Design review of a minibinder against a DUF1905 domain-containing protein

The target is a DUF1905 domain-containing protein, or possibly one domain of it, with this sequence: MSYRFEGKLWRWTGDAPASWIFITLPAEVAFAIKCASENRRAWGSVAIQARIGTTAWRTSLFPDKASGGYLLPVKAAVRKAENLGEGDVTEVEVSL

The starting design is a 64-residue helical minibinder: SDAALAFLKWIATNMLEMGGGDVTDEYITEAARDVVDAFGDQDDEDDEVLIEKLKPFFIEKFNQ

Predicted complex (target, then binder):
Amino acid sequence: MSYRFEGKLWRWTGDAPASWIFITLPAEVAFAIKCASENRRAWGSVAIQARIGTTAWRTSLFPDKASGGYLLPVKAAVRKAENLGEGDVTEVEVSL
Amino acid sequence: SDAALAFLKWIATNMLEMGGGDVTDEYITEAARDVVDAFGDQDDEDDEVLIEKLKPFFIEKFNQ
């Protein structure tokens, strides 16, 4: 099962020199994934494969208390490969 | 690094659900690894070092 959506990269605003970048899943997509996931980890994350452009990687979706949905971490290696940064909008594919 | 650890602690506090099941060292280690694997590539510290630093916070949070 795969889901495609547009996501905006945003940076965690904590006091850190490194960039911790996320995409917040649209609420409809997050709900669909929550319903489709049979083996969510006991700590709430969901194992997925993400794809942006030509770059695919395995990661986890993490529950976001603020939105009630999920956040997708976007690793530095992916951002370098796809030339993405904070504030950019990109199409994302998530596969369960 | 201290910045990476601070971020991972924030993640553990604000995004993870801690529930159900037996709390074993293996369980805590795998929860910490999930976080480090997803977020750790921006720190030059070894992943295993980050995991070991993160485990006490998982233990504390889970025992709430």

The target's site spans strands and loops. The strands present Phe22, Phe62 and Pro73, along with the polar Ser45 and Ser60, while the loops carry Trp12, Trp20 and Trp43 and the basic Arg41, Lys65 and Lys75.

All structures and effects on binding described here are computed estimates, not measurements. Each round mutates the working design, meaning the best binder so far, and is compared with it.

Round 1. Glu17 to Tyr, in the binder's first helix, basically leaves predicted binding as it was. The glutamate only grazes target Ala42, Trp43 and Gly44, and the tyrosine only grazes Ala42, so the ring finds little to cover. Binder Thr13 and Gln42 lose hydrogen bonds at no evident cost. The starting design stays.

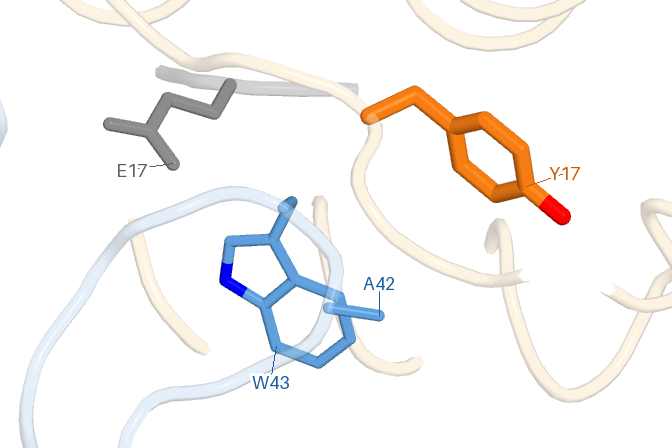
Glu17 to Tyr near target Ala42 and Trp43, with the old binder overlaid on the new pose, the old side chain gray, the new one orange and target residues blue. These views use one predicted model apiece and draw its polar contacts as dashes; some don't hold up in repeat predictions, and the text doesn't count them.

Round 2. For Phe7 to Tyr, Glu17 to Ile and Ala38 to Tyr, the predicted binding verdict is unfavorable. No reliable pose emerges, so the new contacts are unknown. Binder Ala38 sits against target Phe62 and Pro73, where a tyrosine may not fit, but the mutations cannot be judged separately. None is kept.

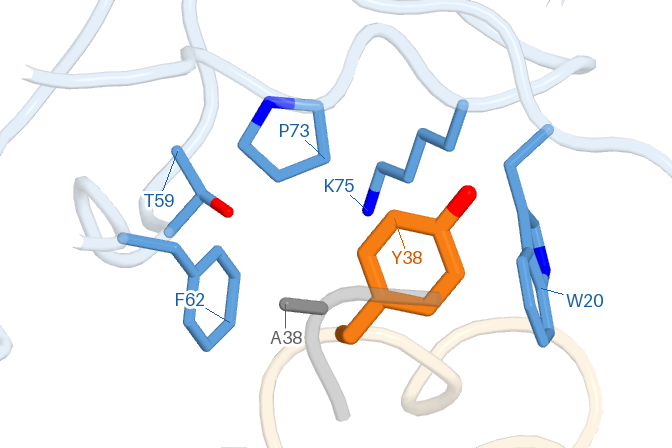
Ala38 to Tyr, with target Trp20, Thr59, Phe62, Pro73 and Lys75.

Round 3. Next to the working design, the variant with Glu17 to Tyr and Glu30 to Leu is predicted to bind about equally well. Both glutamates are marginal at the interface, whereas the tyrosine rests on target Ala42 and the leucine, in the second helix, on target Trp43. The added nonpolar contact brings no clear gain, and the pair is dropped.

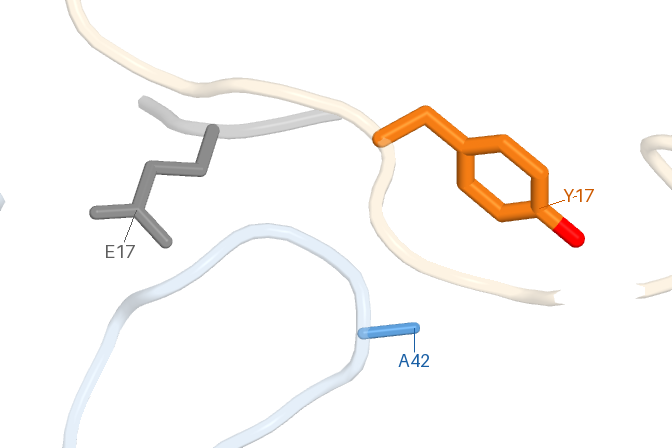
Glu17 to Tyr beside target Ala42, with the old binder overlaid on the new pose.

Round 4. Modelling Phe7 to Tyr, Asp34 to Tyr and Phe39 to Tyr suggests far poorer binding, with no trustworthy pose. In the working design, binder Asp34 forms a salt bridge with target Arg41 and hydrogen bonds to target Trp43, Ser45 and Ser60. Replacing that compact carboxylate with a bulky neutral ring is a plausible cause, although the hydroxyls added at the other two packed positions may contribute. All three are discarded.

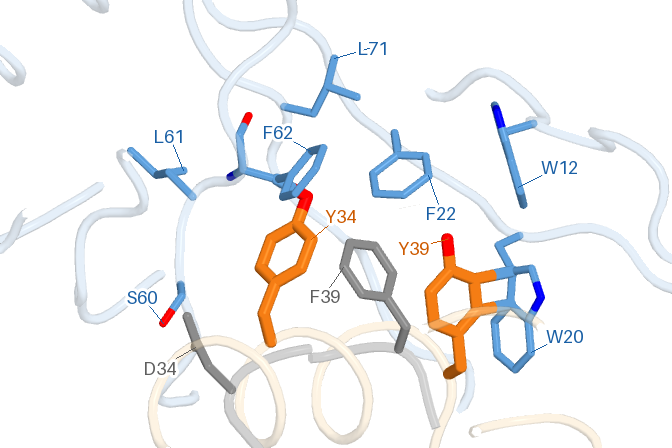
Asp34 to Tyr and Phe39 to Tyr, with target residues including Trp20, Phe22, Ser60 and Phe62.

Round 5. What Phe7 to Asn does, basically, is leave expected binding unchanged. The phenylalanine, in the first helix, lies among target Trp12, Trp20 and Phe22, while the asparagine meets target Pro17 and Ala18. Binder Ile11 shifts from target Phe22 to Trp20, which may help offset the missing ring. Phe7 stays in the working design.

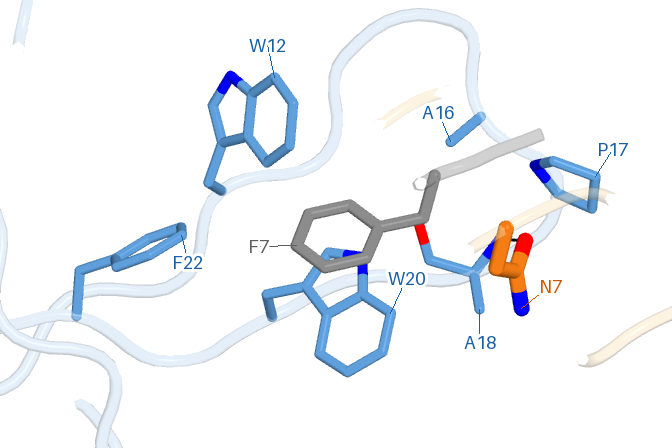
Phe7 to Asn, with target residues including Trp12, Pro17, Ala18, Trp20 and Phe22.

Round 6. Looking at Phe7 to Trp, the computed binding verdict is neutral. The larger ring lies along the target loop from Ala16 to Trp20, giving up target Trp12 and Phe22. It appears to trade one surface for another and is not adopted.

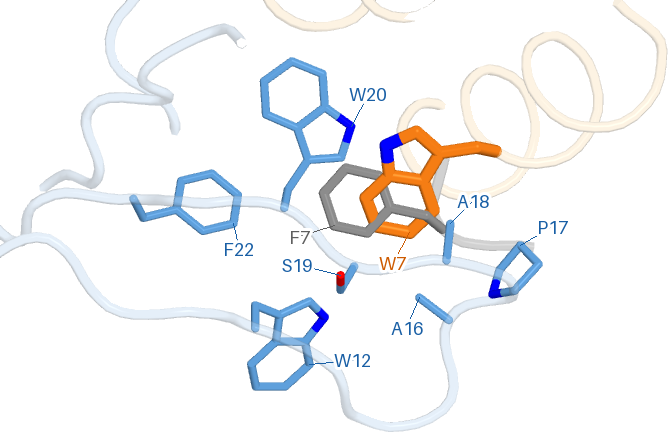
Phe7 to Trp, with target Trp12, Phe22 and the loop from Ala16 to Trp20.

Round 7. Compared with the working design, the Asp41 to Asn variant is expected to bind about as well. The aspartate, in a binder loop, leans on target Lys75 and hydrogen bonds to the backbone of target Ala76. The asparagine holds no lasting contact, so those interactions seem dispensable, or are balanced by new packing on target Trp43. The aspartate remains.

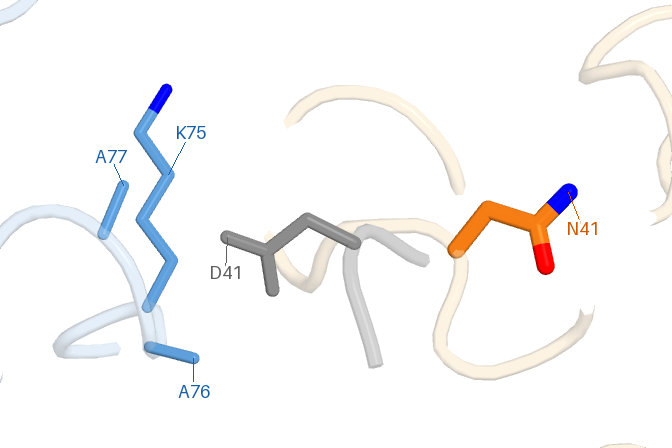
Asp41 to Asn, with target Lys75, Ala76 and Ala77.

Round 8. Modelling Ala6 to Ile suggests essentially unchanged binding. The alanine, in the first helix, just brushes target Trp12, and the larger isoleucine finds no consistent partner. It is set aside.

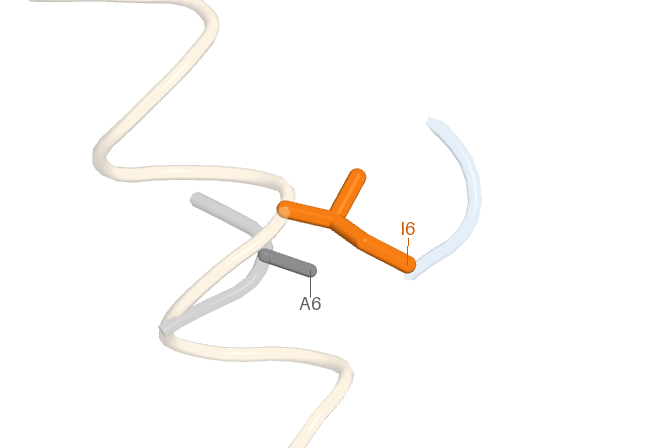
Ala6 to Ile, with no target residue near enough to draw.

Round 9. Phe39 to Trp, in the second helix, leaves predicted binding about where it was. Both rings contact target Trp20 and Pro73, but the tryptophan exchanges target Phe22 for Phe62. This hydrophobic patch seems to accept the extra bulk without rewarding it, and the mutation is not kept.

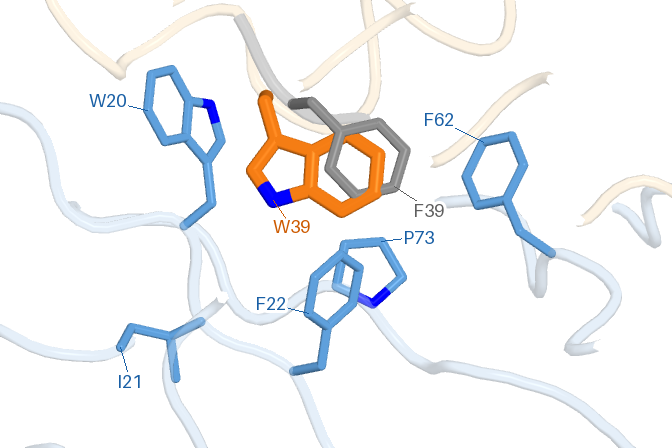
Phe39 to Trp, with target Trp20, Ile21, Phe22, Phe62 and Pro73.

Round 10. For Leu16 to Tyr, the predicted verdict is neutral. The leucine, in the first helix, skims target Trp43, whereas the tyrosine makes a backbone-to-backbone hydrogen bond with it and rests on target Pro63. Binder Thr13 loses its hydrogen bond to target Lys65, perhaps cancelling the benefit. The working design is unchanged.

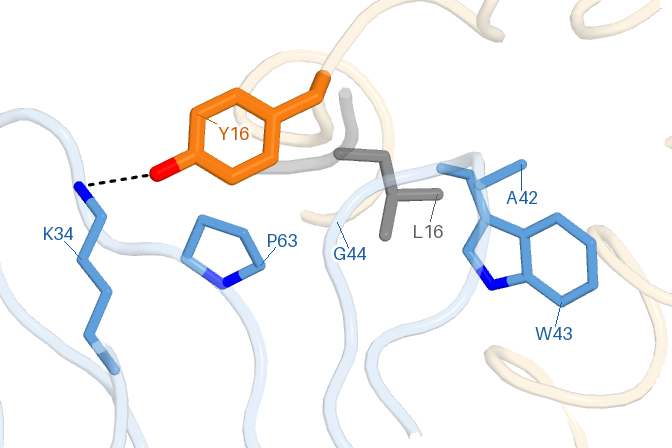
Leu16 to Tyr near target Ala42, Trp43, Gly44 and Pro63, with the old binder overlaid on the new pose.

Round 11. Next to the working design, the variant with Phe7 to Pro and Phe39 to Leu is predicted to bind better. The proline keeps contact with target Trp12 and Trp20, and the leucine adds target Phe62 to the existing Trp20, Phe22 and Pro73. Binder Ala6 and Leu8 also settle onto target Trp12 and Trp20, respectively. Smaller aliphatic side chains may let the helices fit these aromatic rings more closely, though neither mutation can be credited alone. Both are carried forward.

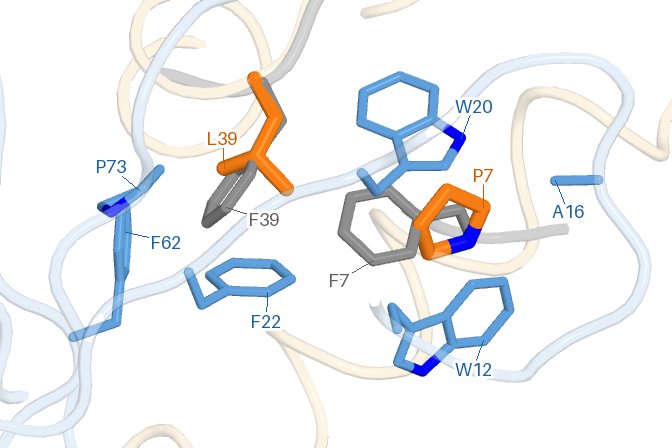
Phe7 to Pro and Phe39 to Leu, with target residues including Trp12, Trp20, Phe22, Phe62 and Pro73.

Round 12. Modelling Met18 to Ile, Ala31 to Ile and Asp41 to Glu suggests little change in binding. Binder position 18 loses a faint contact with target Ala42, and position 31 stays on target Trp43. The longer glutamate keeps target Lys75, reaches target Ala76 and forms a salt bridge with target Arg79. The contacts do not explain the lack of gain, and none of the three is kept.

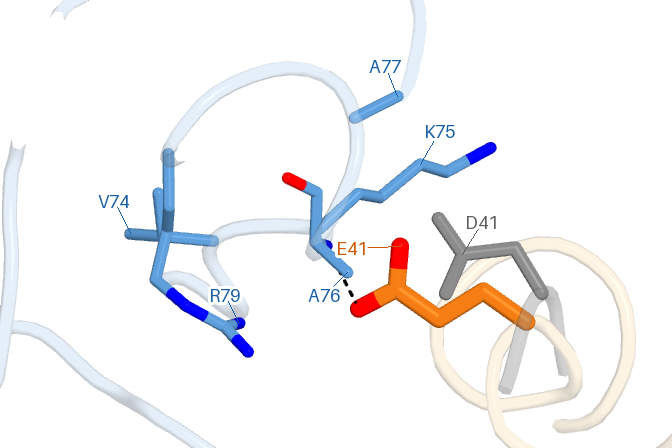
Asp41 to Glu, with target residues including Lys75, Ala76 and Arg79.

Round 13. Together, Leu8 to Val, Ala38 to Ile and Asp41 to Glu sharply reduce predicted binding and leave no dependable pose. The original residues touch target Trp20, Phe62 and Lys75, respectively. Since the glutamate is tolerated in round 12, suspicion falls on a shortened reach at binder position 8 or crowding at position 38, which is also enlarged in round 2. The set is rejected.

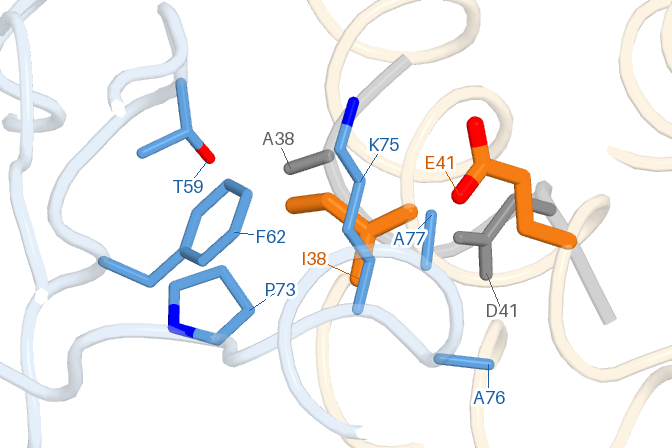
Ala38 to Ile and Asp41 to Glu, with target residues including Phe62, Pro73, Lys75 and Ala76.

Round 14. Looking at Thr13 to Asp, the computed verdict is neutral. This first-helix position hydrogen bonds to target Lys65 through the backbone before and after, which may be why the side chain matters little. Binder Asn14 and Leu16 gain contacts with the same lysine, but the threonine stays.

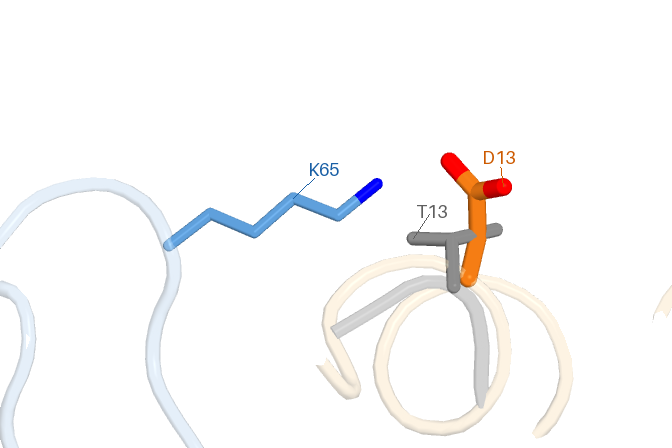
Thr13 to Asp beside target Lys65.

Round 15. Against the working design, the variant with binder Phe62 to Ile is expected to bind better. The phenylalanine, in the third helix, has no stable contact with the target, while the isoleucine sits against target Trp43. Binder Glu17 also gains a salt bridge to target Lys65 as binder Thr13 loses its hydrogen bond there. The branched side chain may fit the exposed indole better, and it joins the working design.

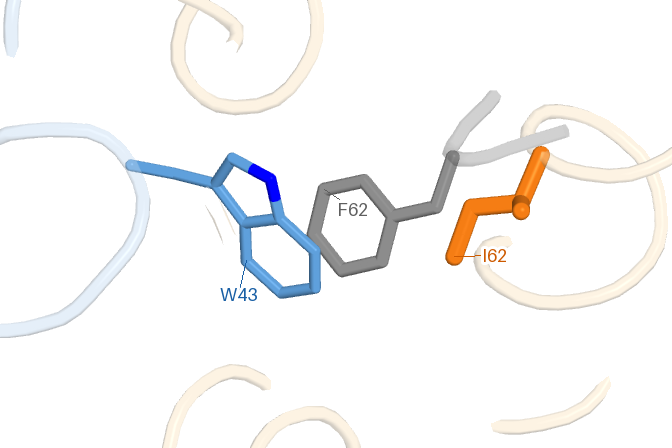
Binder Phe62 to Ile beside target Trp43.

Round 16. Modelling Asp22 to Pro, Tyr27 to Ser and Glu30 to Gln suggests better binding. In the second helix, the serine replaces the tyrosine's packing on target Ala42 with a hydrogen bond to target Trp43, and the glutamine lies against target Arg41, which the glutamate scarcely reaches. The proline remains peripheral but may stiffen its loop. The individual contributions are unresolved, and all three are carried forward.

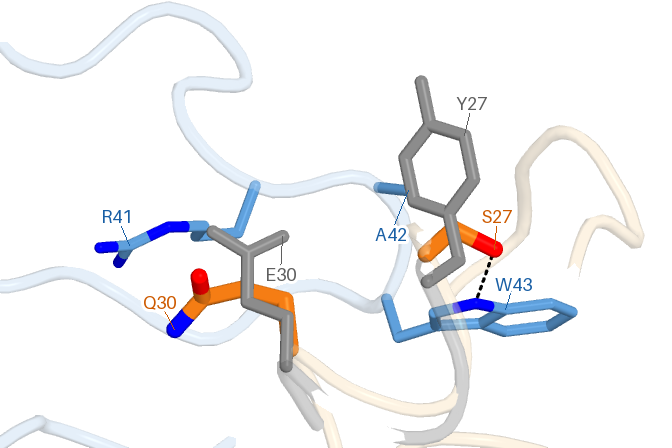
Tyr27 to Ser and Glu30 to Gln, with target Arg41, Ala42 and Trp43.

Round 17. What Asp43 to Ile does, basically, is boost predicted binding. The aspartate, in a binder loop, has no steady partner, whereas the isoleucine rests on target Trp20, plausibly covering nonpolar surface that suits a carboxylate poorly. Binder Leu39 gains a backbone hydrogen bond to that tryptophan, and binder Ala4 meets target Pro17. The mutation is kept.

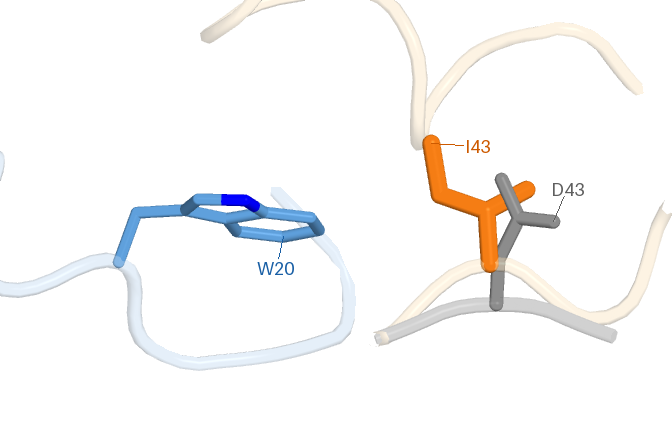
Binder Asp43 to Ile beside target Trp20.

The best design overall comes from round 17 and carries Phe7 to Pro, Asp22 to Pro, Tyr27 to Ser, Glu30 to Gln, Phe39 to Leu, Asp43 to Ile and Phe62 to Ile. It is predicted to bind far better than the start, with a confidently modelled interface. Its sequence is: SDAALAPLKWIATNMLEMGGGPVTDESITQAARDVVDALGDQIDEDDEVLIEKLKPFFIEKINQ

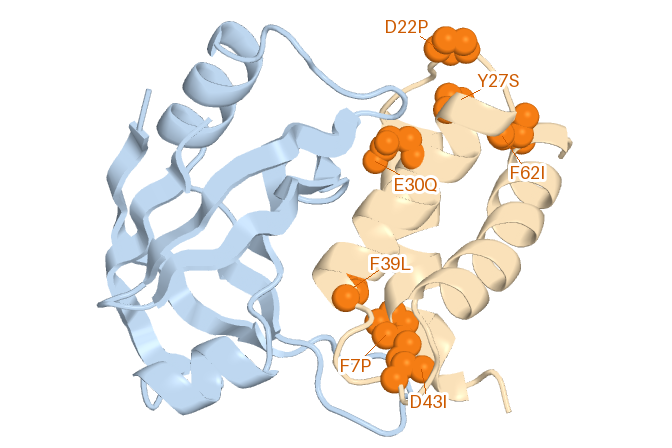
The whole final complex, with the target pale blue, the binder pale orange and side chains that differ from the start as orange spheres.

The predictions favor a binder that covers this target's aromatic residues with aliphatic side chains. The clearest evidence, from single mutations, is for binder Ile43 on target Trp20 and binder Ile62 on target Trp43. Binder Pro7 and Leu39 are favored as a pair across target Trp12, Trp20, Phe22 and Phe62, with binder Leu8, Trp10, Ile11 and Met15 adding to the hydrophobic face.

Around target Arg41, Trp43 and Ser45, the favored design also uses polar side chains: an acidic Asp34, a small hydrogen-bonding Ser27 and a neutral Gln30, although none is tested alone. The predictions argue against enlarging binder Ala38, shortening Leu8 or putting a ring at position 34, with the caveat that each warning comes from combined mutations. Larger aromatics tried singly at binder positions 7, 16, 17 and 39 bring no predicted gain, so a new contact is not sufficient reason to keep a mutation.